# Tuning a helical minibinder against a KTSC domain protein

The most distinctive residue of this site is a phenylalanine on one of the target's helices, a greasy ring with aspartates and glutamates for neighbours. The target is a bacterial KTSC domain-containing protein, and the binder was a 75-residue miniprotein that met it with helices 1 and 3.

Target sequence: MKMLIAFGLLFSTPLYADEVDSSIYNCTHKDTSLVRQVMITHQYPGCHVTYIKADETGNKTSKVLWRAQKSTNYCDNKGFDFVEETLQKKYGWVCVDDKNK

Starting binder sequence: QNLVQRIIKKLKKRIKKLKKKAGKNKKILKALDSLLKQLEQLERETKEKPTKESKRKVFSIRDEVYKQASKVKNQ

Predicted starting complex, target first:
């Protein structure tokens, strides 16, 4: 897959292309030019959820919010709830999943 | 098409590929058939609107598909 991997796959593609599965949500807000990303990464048998913030100067910070060693659905539940309830419902972000993933 | 429906379609496709790779492994094939039945039921239930419960179900089923994929790889 040639261009699928603009950001997160720079870190994961050489490791486990068959066994690593990521869901990416790209979030924008009408009141700011800031962007947020939520990446839910499955690496069977475990998983992690990464929250990525980019400021106006292009500086990025990231933080692993949740991880599990023996569950992938734990991160699905935590990551999806964070996108829906926290970012969208509480703070007004509009998040769009990367349908090619 | 809602999130649950998209996930179900990808999982059904992956299960079909796994069944071919499982060959004659009856234990894996039975597990994959059970998962496919659950996905078909969930697909019918979520045509209009997924619930939080249906999302949790499809995520759990996906985790089980990963388990079967690992078993197929190691058979």
């Amino acid at each position: 897959m040639k261009m699928l991997i603009a950001f997160g796959l720079l870190f994961s593609t050489p490791l486990y292309a068959d066994e690593v599965d990521s869901s990416i949500y790209n979030c924008t807000h009408k009141d700011t030019s800031l962007v947020r990303q939520v990446m839910i990464t499955h690496q069977y048998p475990g998983c992690h959820v990464t929250y990525i913030k980019a400021d106006e100067t292009g500086n990025k910070t990231s933080k692993v919010l949740w991880r599990a060693q023996k569950s992938t659905n734990y991160c699905d539940n935590k990551g999806f709830d964070f996108v829906e309830e926290t970012l969208q419902k509480k703070y007004g972000w509009v998040c769009v999943d990367d349908k090619n993933k | 098409q809602n999130l649950v429906q998209r996930i179900i379609k990808k999982l059904k496709k992956r299960i079909k590929k796994l069944k071919k790779k499982a060959g004659k492994n009856k234990k894996i094939l039975k597990a994959l058939d059970s998962l496919l039945k659950q996905l078909e039921q969930l697909e019918r239930e979520t045509k209009e609107k997924p619930t939080k419960e249906s999302k949790r179900k499809v995520f759990s089923i996906r985790d089980e598909v990963y388990k079967q994929a690992s078993k197929v790889k190691n058979q």

All the structures and outcomes here were computed, and none was measured in a lab. Each round made one mutation in the working design, meaning the best binder up to that point, and was judged against it.

## Charged side chains at Tyr44, Asp97 and Asp76

Round 1 was Lys67→Trp, on binder helix 3, where the lysine had packed against the target's loop residue Tyr44. Think of it as a large downgrade to predicted binding. The variant could not be placed on the target with confidence. Stacking an indole on a tyrosine sounds attractive, but the rigid ring may not have fitted where a flexible chain did.

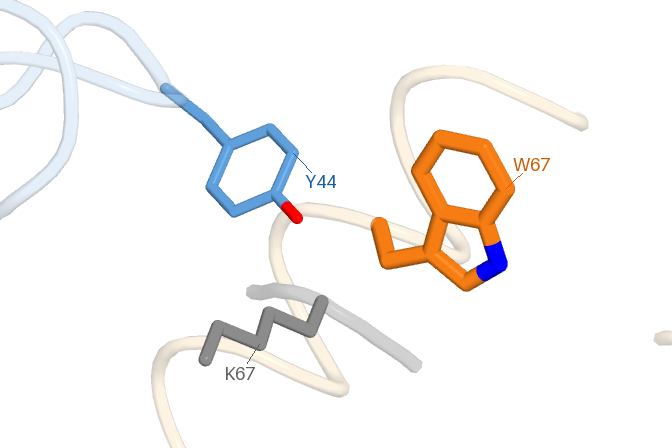
Lys67→Trp beside target Tyr44, with the old side chain in gray, the new one in orange and target residues in blue. These views use one predicted model apiece and draw its polar contacts as dashes; only those that persist from model to model count as bonds in the text.

Round 2 tried Arg6→Lys on helix 1. The arginine had formed a salt bridge with target Asp97 and lain against target Lys99, despite their like charges. The variant was predicted to bind far less avidly than the working design, and no reliable binding mode emerged. Since the charge was preserved, arginine's longer reach and broad guanidinium group probably mattered.

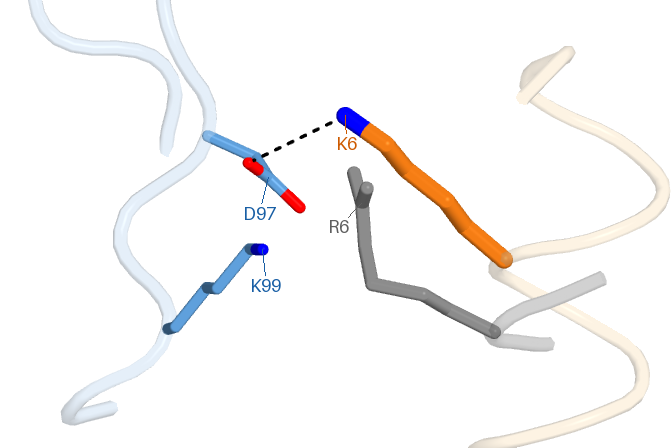
Arg6→Lys with target Asp97 and Lys99.

Round 3 made Arg62→Ile on helix 3, replacing a side chain that packed on target His42 and paired with target Asp76. For predicted binding, this was severely detrimental. The complex became too uncertain to read contacts from, but a short, branched hydrocarbon has no way to make that salt bridge.

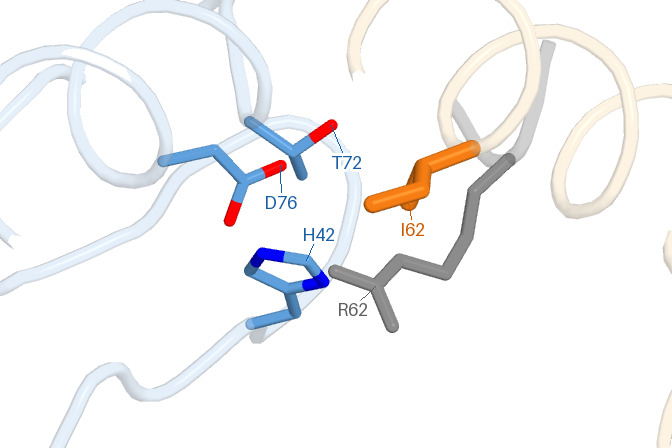
Arg62→Ile with target His42, Thr72 and Asp76.

Round 4 returned to the arginine beside target Asp97 and Lys99, with Arg6→His. Think of this one as a major downgrade in the model, which again found no convincing pose. Histidine is shorter and mostly uncharged at neutral pH, so it was presumably a poor partner for the aspartate.

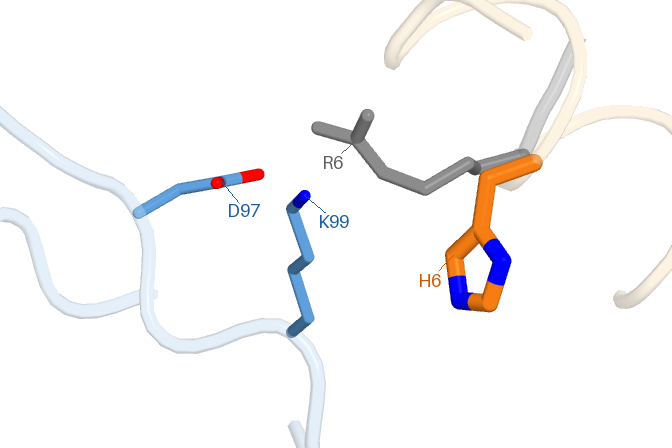
Arg6→His, laid onto the earlier design's pose, with target Asp97 and Lys99.

Round 5 made the same swap at the contact with target His42 and Asp76, Arg62→His. This variant was expected to bind much less avidly than the working design, and its placement was uncertain too. An imidazole can stack and hydrogen bond, but it likely could not both cover His42 and reach Asp76.

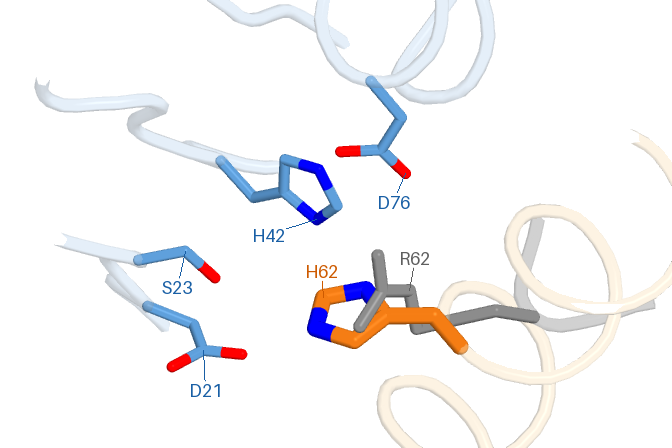
Arg62→His with target Asp21, Ser23, His42 and Asp76.

## Along the target helix, from Thr72 to Glu84

Round 6 was Phe59→Leu, on helix 3, where the ring had rested on target Asn73 and Asp76. For modelled binding, the mutation was highly detrimental, leaving no trustworthy arrangement of the two chains. Leucine kept the position hydrophobic, which suggests that the size and flat face of the ring were what suited this stretch of helix.

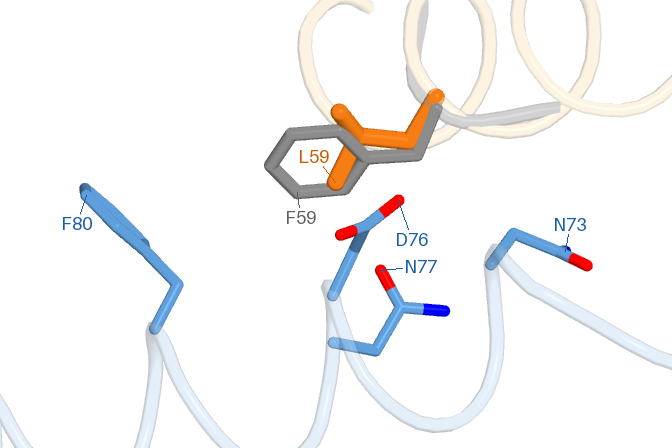
Phe59→Leu, laid onto the earlier design's pose, with target Asn73, Asp76, Asn77 and Phe80.

Round 7 changed the next binder residue, Ser60→Gly. The serine had only grazed target Asn73. Think of the mutation as a downgrade to predicted binding. Glycine grazed Asn73 as well, so the contacts did not explain the loss. Its flexibility may have made helix 3 less stable.

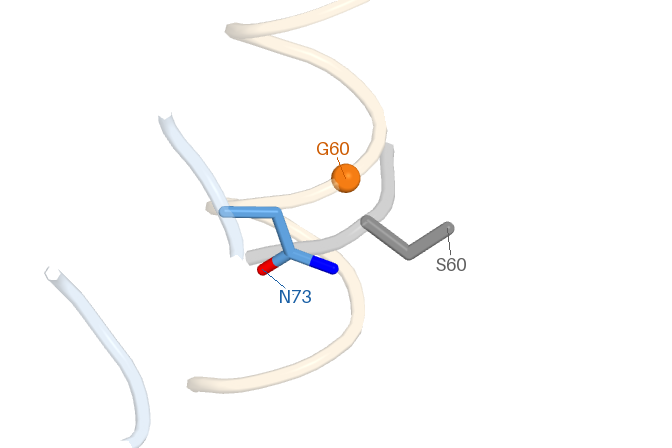
Ser60→Gly next to target Asn73.

Round 8 tried Lys67→Ala, at the lysine lying on target Tyr44. The variant was predicted to bind less avidly than the working design. Alanine still touched Tyr44, but the whole binder shifted. Its Arg14 gained a salt bridge to target Asp21, its Tyr66 packed on that same aspartate, and its Asp63 met Tyr44. Meanwhile, binder Lys52 lost target Asp81, and binder Lys55 lost target Phe80 and Glu84. With both a larger and a smaller replacement faring worse, Lys67 may have been a spacer that helped set the binder's angle.

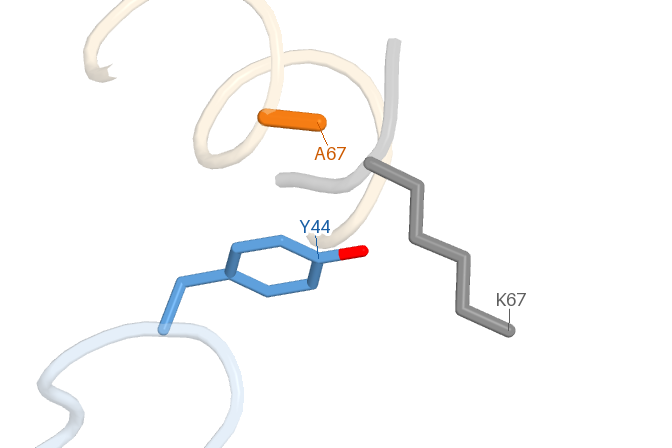
Lys67→Ala beside target Tyr44.

Round 9 was Lys55→Val, on helix 3. The lysine had packed on the target's phenylalanine, Phe80, and formed a salt bridge with target Glu84. For predicted binding, this was strongly beneficial, and the variant became the working design. Valine kept the Phe80 contact without the salt bridge, and binder Lys52 also let go of target Asp81. A compact nonpolar group probably covered the ring better than a mobile, charged chain, while salt bridges exposed to water are often worth little.

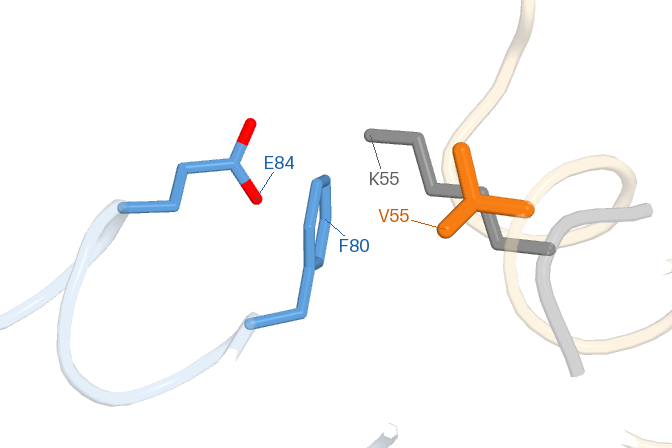
Lys55→Val with target Phe80 and Glu84.

Round 10, now with Val55 in place, made Arg56→Trp. This helix 3 arginine had been paired with target Asp81. Think of the swap as a steep downgrade to computed binding, so Arg56 stayed. Tryptophan packed on target Asn77 but gave up the salt bridge. Only one residue along from Val55, the binder faced polar groups, which likely made a bulky hydrophobe a poor trade.

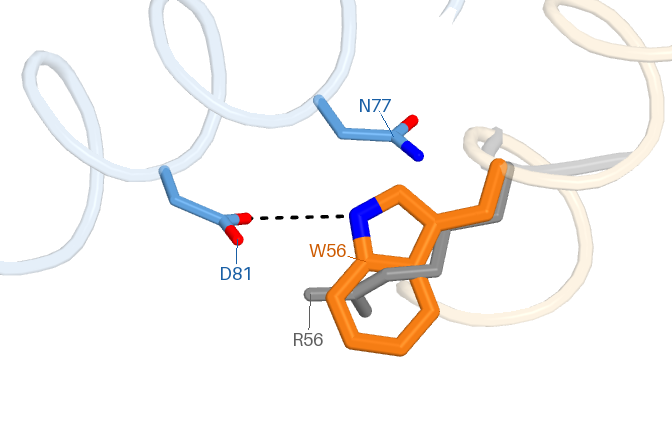
Arg56→Trp with target Asn77 and Asp81.

## Around His42

Round 11 tried Tyr66→Leu on helix 3. The tyrosine had hydrogen bonded to target His42 and packed against His42, Tyr44 and Thr72. The variant was expected to bind far less avidly than the working design. Leucine held on to Tyr44 and Thr72 but lost His42 entirely, presumably because it lacked both the reach of the ring and the hydroxyl at its tip.

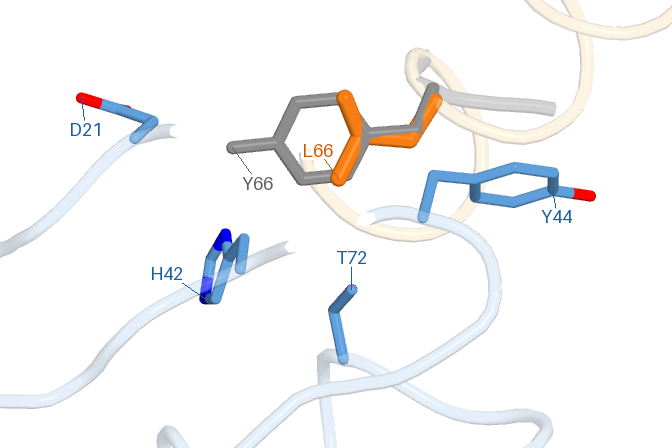
Tyr66→Leu with target Asp21, His42, Tyr44 and Thr72.

Round 12 was Arg62→Lys, another change to the arginine spanning target His42 and Asp76. For binding, it was predicted to be very detrimental. Lysine still packed on His42, but its salt bridge went to target Asp21 instead of Asp76, and binder Lys10 gained packing on target Lys101. A positive charge alone was evidently not enough, and the specific pairing of a guanidinium with Asp76 looked important.

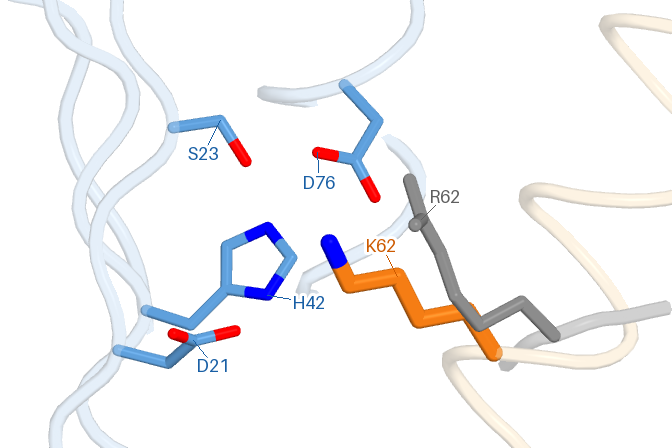
Arg62→Lys with target Asp21, Ser23, His42 and Asp76.

## The surroundings of Phe80

Round 13 made Leu3→Lys near the start of helix 1, where the leucine had packed on target Phe80. Think of it as a heavy downgrade to predicted binding, with no dependable docked structure. Although the site had plenty of acidic residues, a charge here probably spoiled the nonpolar cover over the ring.

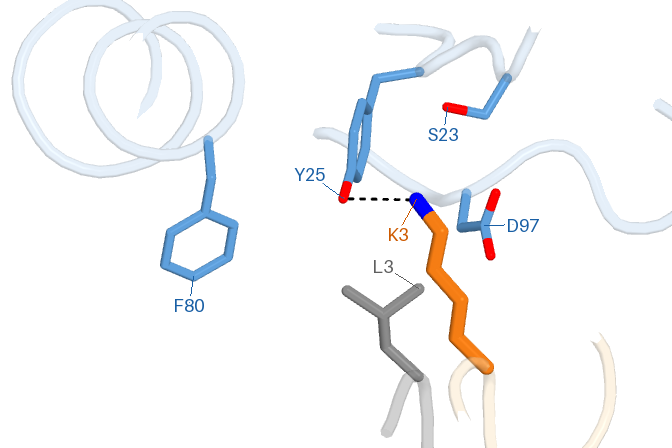
Leu3→Lys with target Ser23, Tyr25, Phe80 and Asp97.

Round 14 tried Lys52→Val on helix 3. In the working design, this lysine formed salt bridges with target Glu84 and Glu85. The variant was predicted to bind about as well as the working design, and Lys52 was retained. Valine gave up the glutamates and packed on Phe80, while binder Leu3 lost its own contact with that ring. The gain and the losses may simply have cancelled.

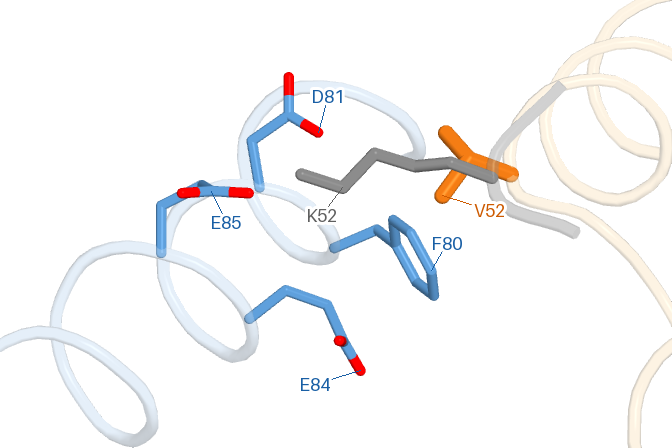
Lys52→Val with target Phe80, Asp81, Glu84 and Glu85.

Round 15 was Leu3→Met, again at the leucine touching target Phe80. For modelled binding, this was beneficial, and Met3 joined Val55 in the working design. Methionine kept Phe80 and also packed on the target's strand residues Tyr25 and Asp97. Its longer, unbranched chain seemed to fill more of the space there without bringing in the charge that lysine had.

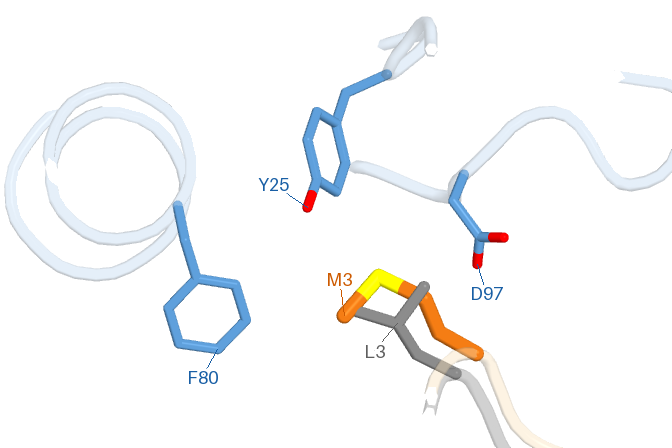
Leu3→Met with target Tyr25, Phe80 and Asp97.

## Helix 3 across His42, Thr72 and Phe80

Round 16 made Arg62→Ser, at the residue that packed on target His42 and paired with Asp76. Think of this as a large downgrade to expected binding. Serine hardly reached either partner, and other contacts rearranged. Binder Val4 met target Phe80, binder Arg14 paired with target Asp21, and binder Arg6 packed on target Asp97 while leaving Lys99. Binder Lys52 lost its salt bridge to target Glu84, and binder Arg56 lost a hydrogen bond to target Asn77. Like the other replacements here, serine failed to reproduce the Asp76 salt bridge, the likeliest common cause.

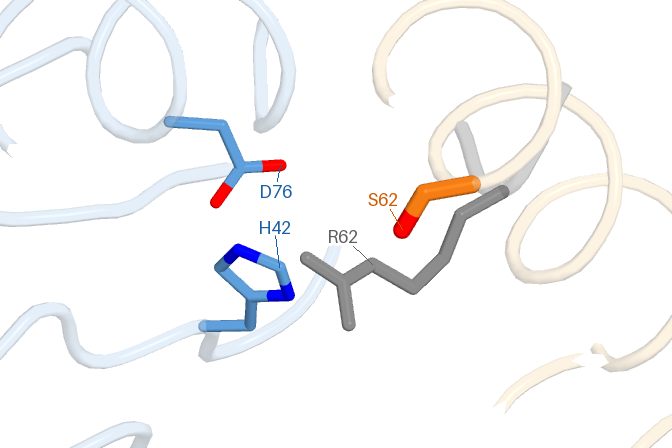
Arg62→Ser with target His42 and Asp76.

Round 17 tried Tyr66→Met, at the ring set among target His42, Tyr44 and Thr72. The variant was predicted to bind less avidly than the working design. Methionine kept only the Tyr44 contact. It cost less than leucine had in the earlier background, a difference the contacts did not explain. Both replacements lost His42, though they could not show whether the ring or the hydroxyl mattered more.

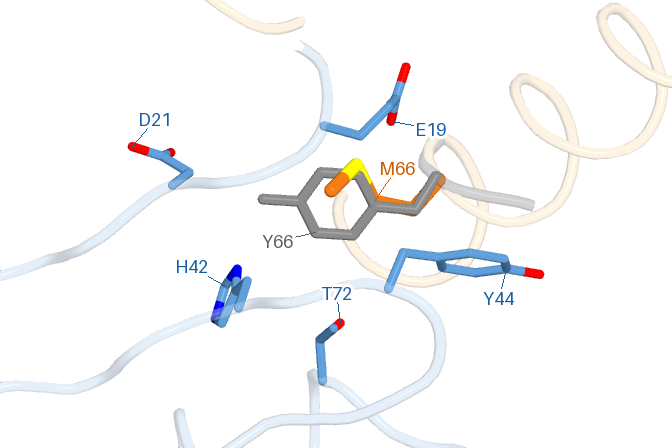
Tyr66→Met with target Glu19, Asp21, His42, Tyr44 and Thr72.

Round 18 was Asp63→Glu on helix 3. The aspartate had hydrogen bonded to target Thr72 and packed on Asn73. For predicted binding, the mutation was beneficial, and it was carried forward. Glutamate still packed on Asn73 and now hydrogen bonded to target Ser71 and to the backbone of Thr72 and Asn73. Those residues began a target helix, and backbone NH groups in a first turn lack partners within the helix. The extra methylene probably let the carboxylate cap them.

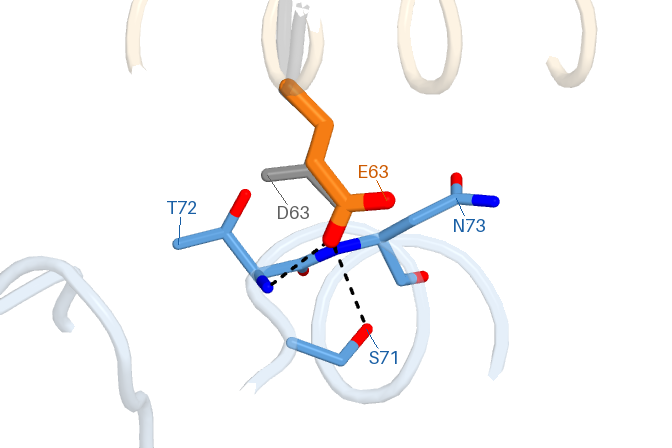
Asp63→Glu with target Ser71, Thr72 and Asn73.

Round 19 made Val55→Pro, at the valine packed on target Phe80. Think of it as a downgrade to computed binding, so valine stayed. Proline still touched Phe80, but binder Met3 lost target Tyr25, and binder Lys52 lost Glu84 and Glu85. Though compact and nonpolar, proline constrains the backbone, and it may have distorted helix 3 enough to move these neighbours.

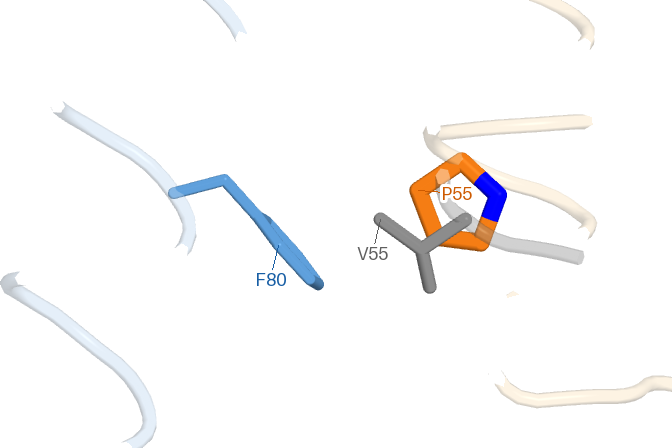
Val55→Pro against target Phe80.

## The resulting binder

The best design overall carried Leu3→Met, Lys55→Val and Asp63→Glu. It was predicted to bind far better than the starting design, and its interface was modelled with confidence.

Final binder sequence: QNMVQRIIKKLKKRIKKLKKKAGKNKKILKALDSLLKQLEQLERETKEKPTKESVRKVFSIREEVYKQASKVKNQ

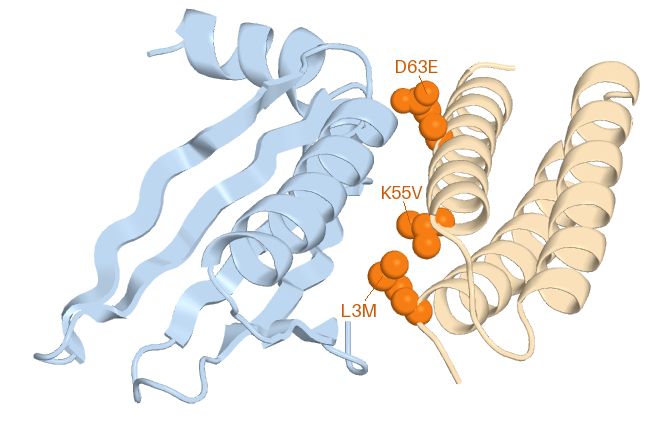
The whole final complex, with the target in pale blue, the binder in pale orange and the side chains that differ from the start as orange spheres.

## What this target wants from a binder

The predictions favor nonpolar cover for target Phe80. That came from a methionine at binder position 3, long enough to reach target Tyr25, and a compact valine at 55. Phenylalanine was preferred to leucine at 59, where it lay on target Asp76 and Phe80 in the final model.

Around that patch, the predictions favor particular polar side chains. They want arginines at binder positions 6, 56 and 62, facing target Asp97, Asp81 and Asp76 respectively, and even lysine was no substitute at 6 or 62. They also want a tyrosine at 66 to engage target His42, a glutamate at 63 to reach the start of the target helix, and a lysine at 67 against target Tyr44. Salt bridges to target Glu84 and Glu85 looked more expendable, at least when exchanged for packing on Phe80.

The changes to avoid, by these predictions, are lysine at binder position 3 or 55, tryptophan at 56 or 67, alanine at 67, and anything that gives up the contacts of Arg6, Arg62 or Tyr66. Glycine at 60 and proline at 55 were disfavored too, which suggests keeping helix 3 stable and regular along the face it presents to the target.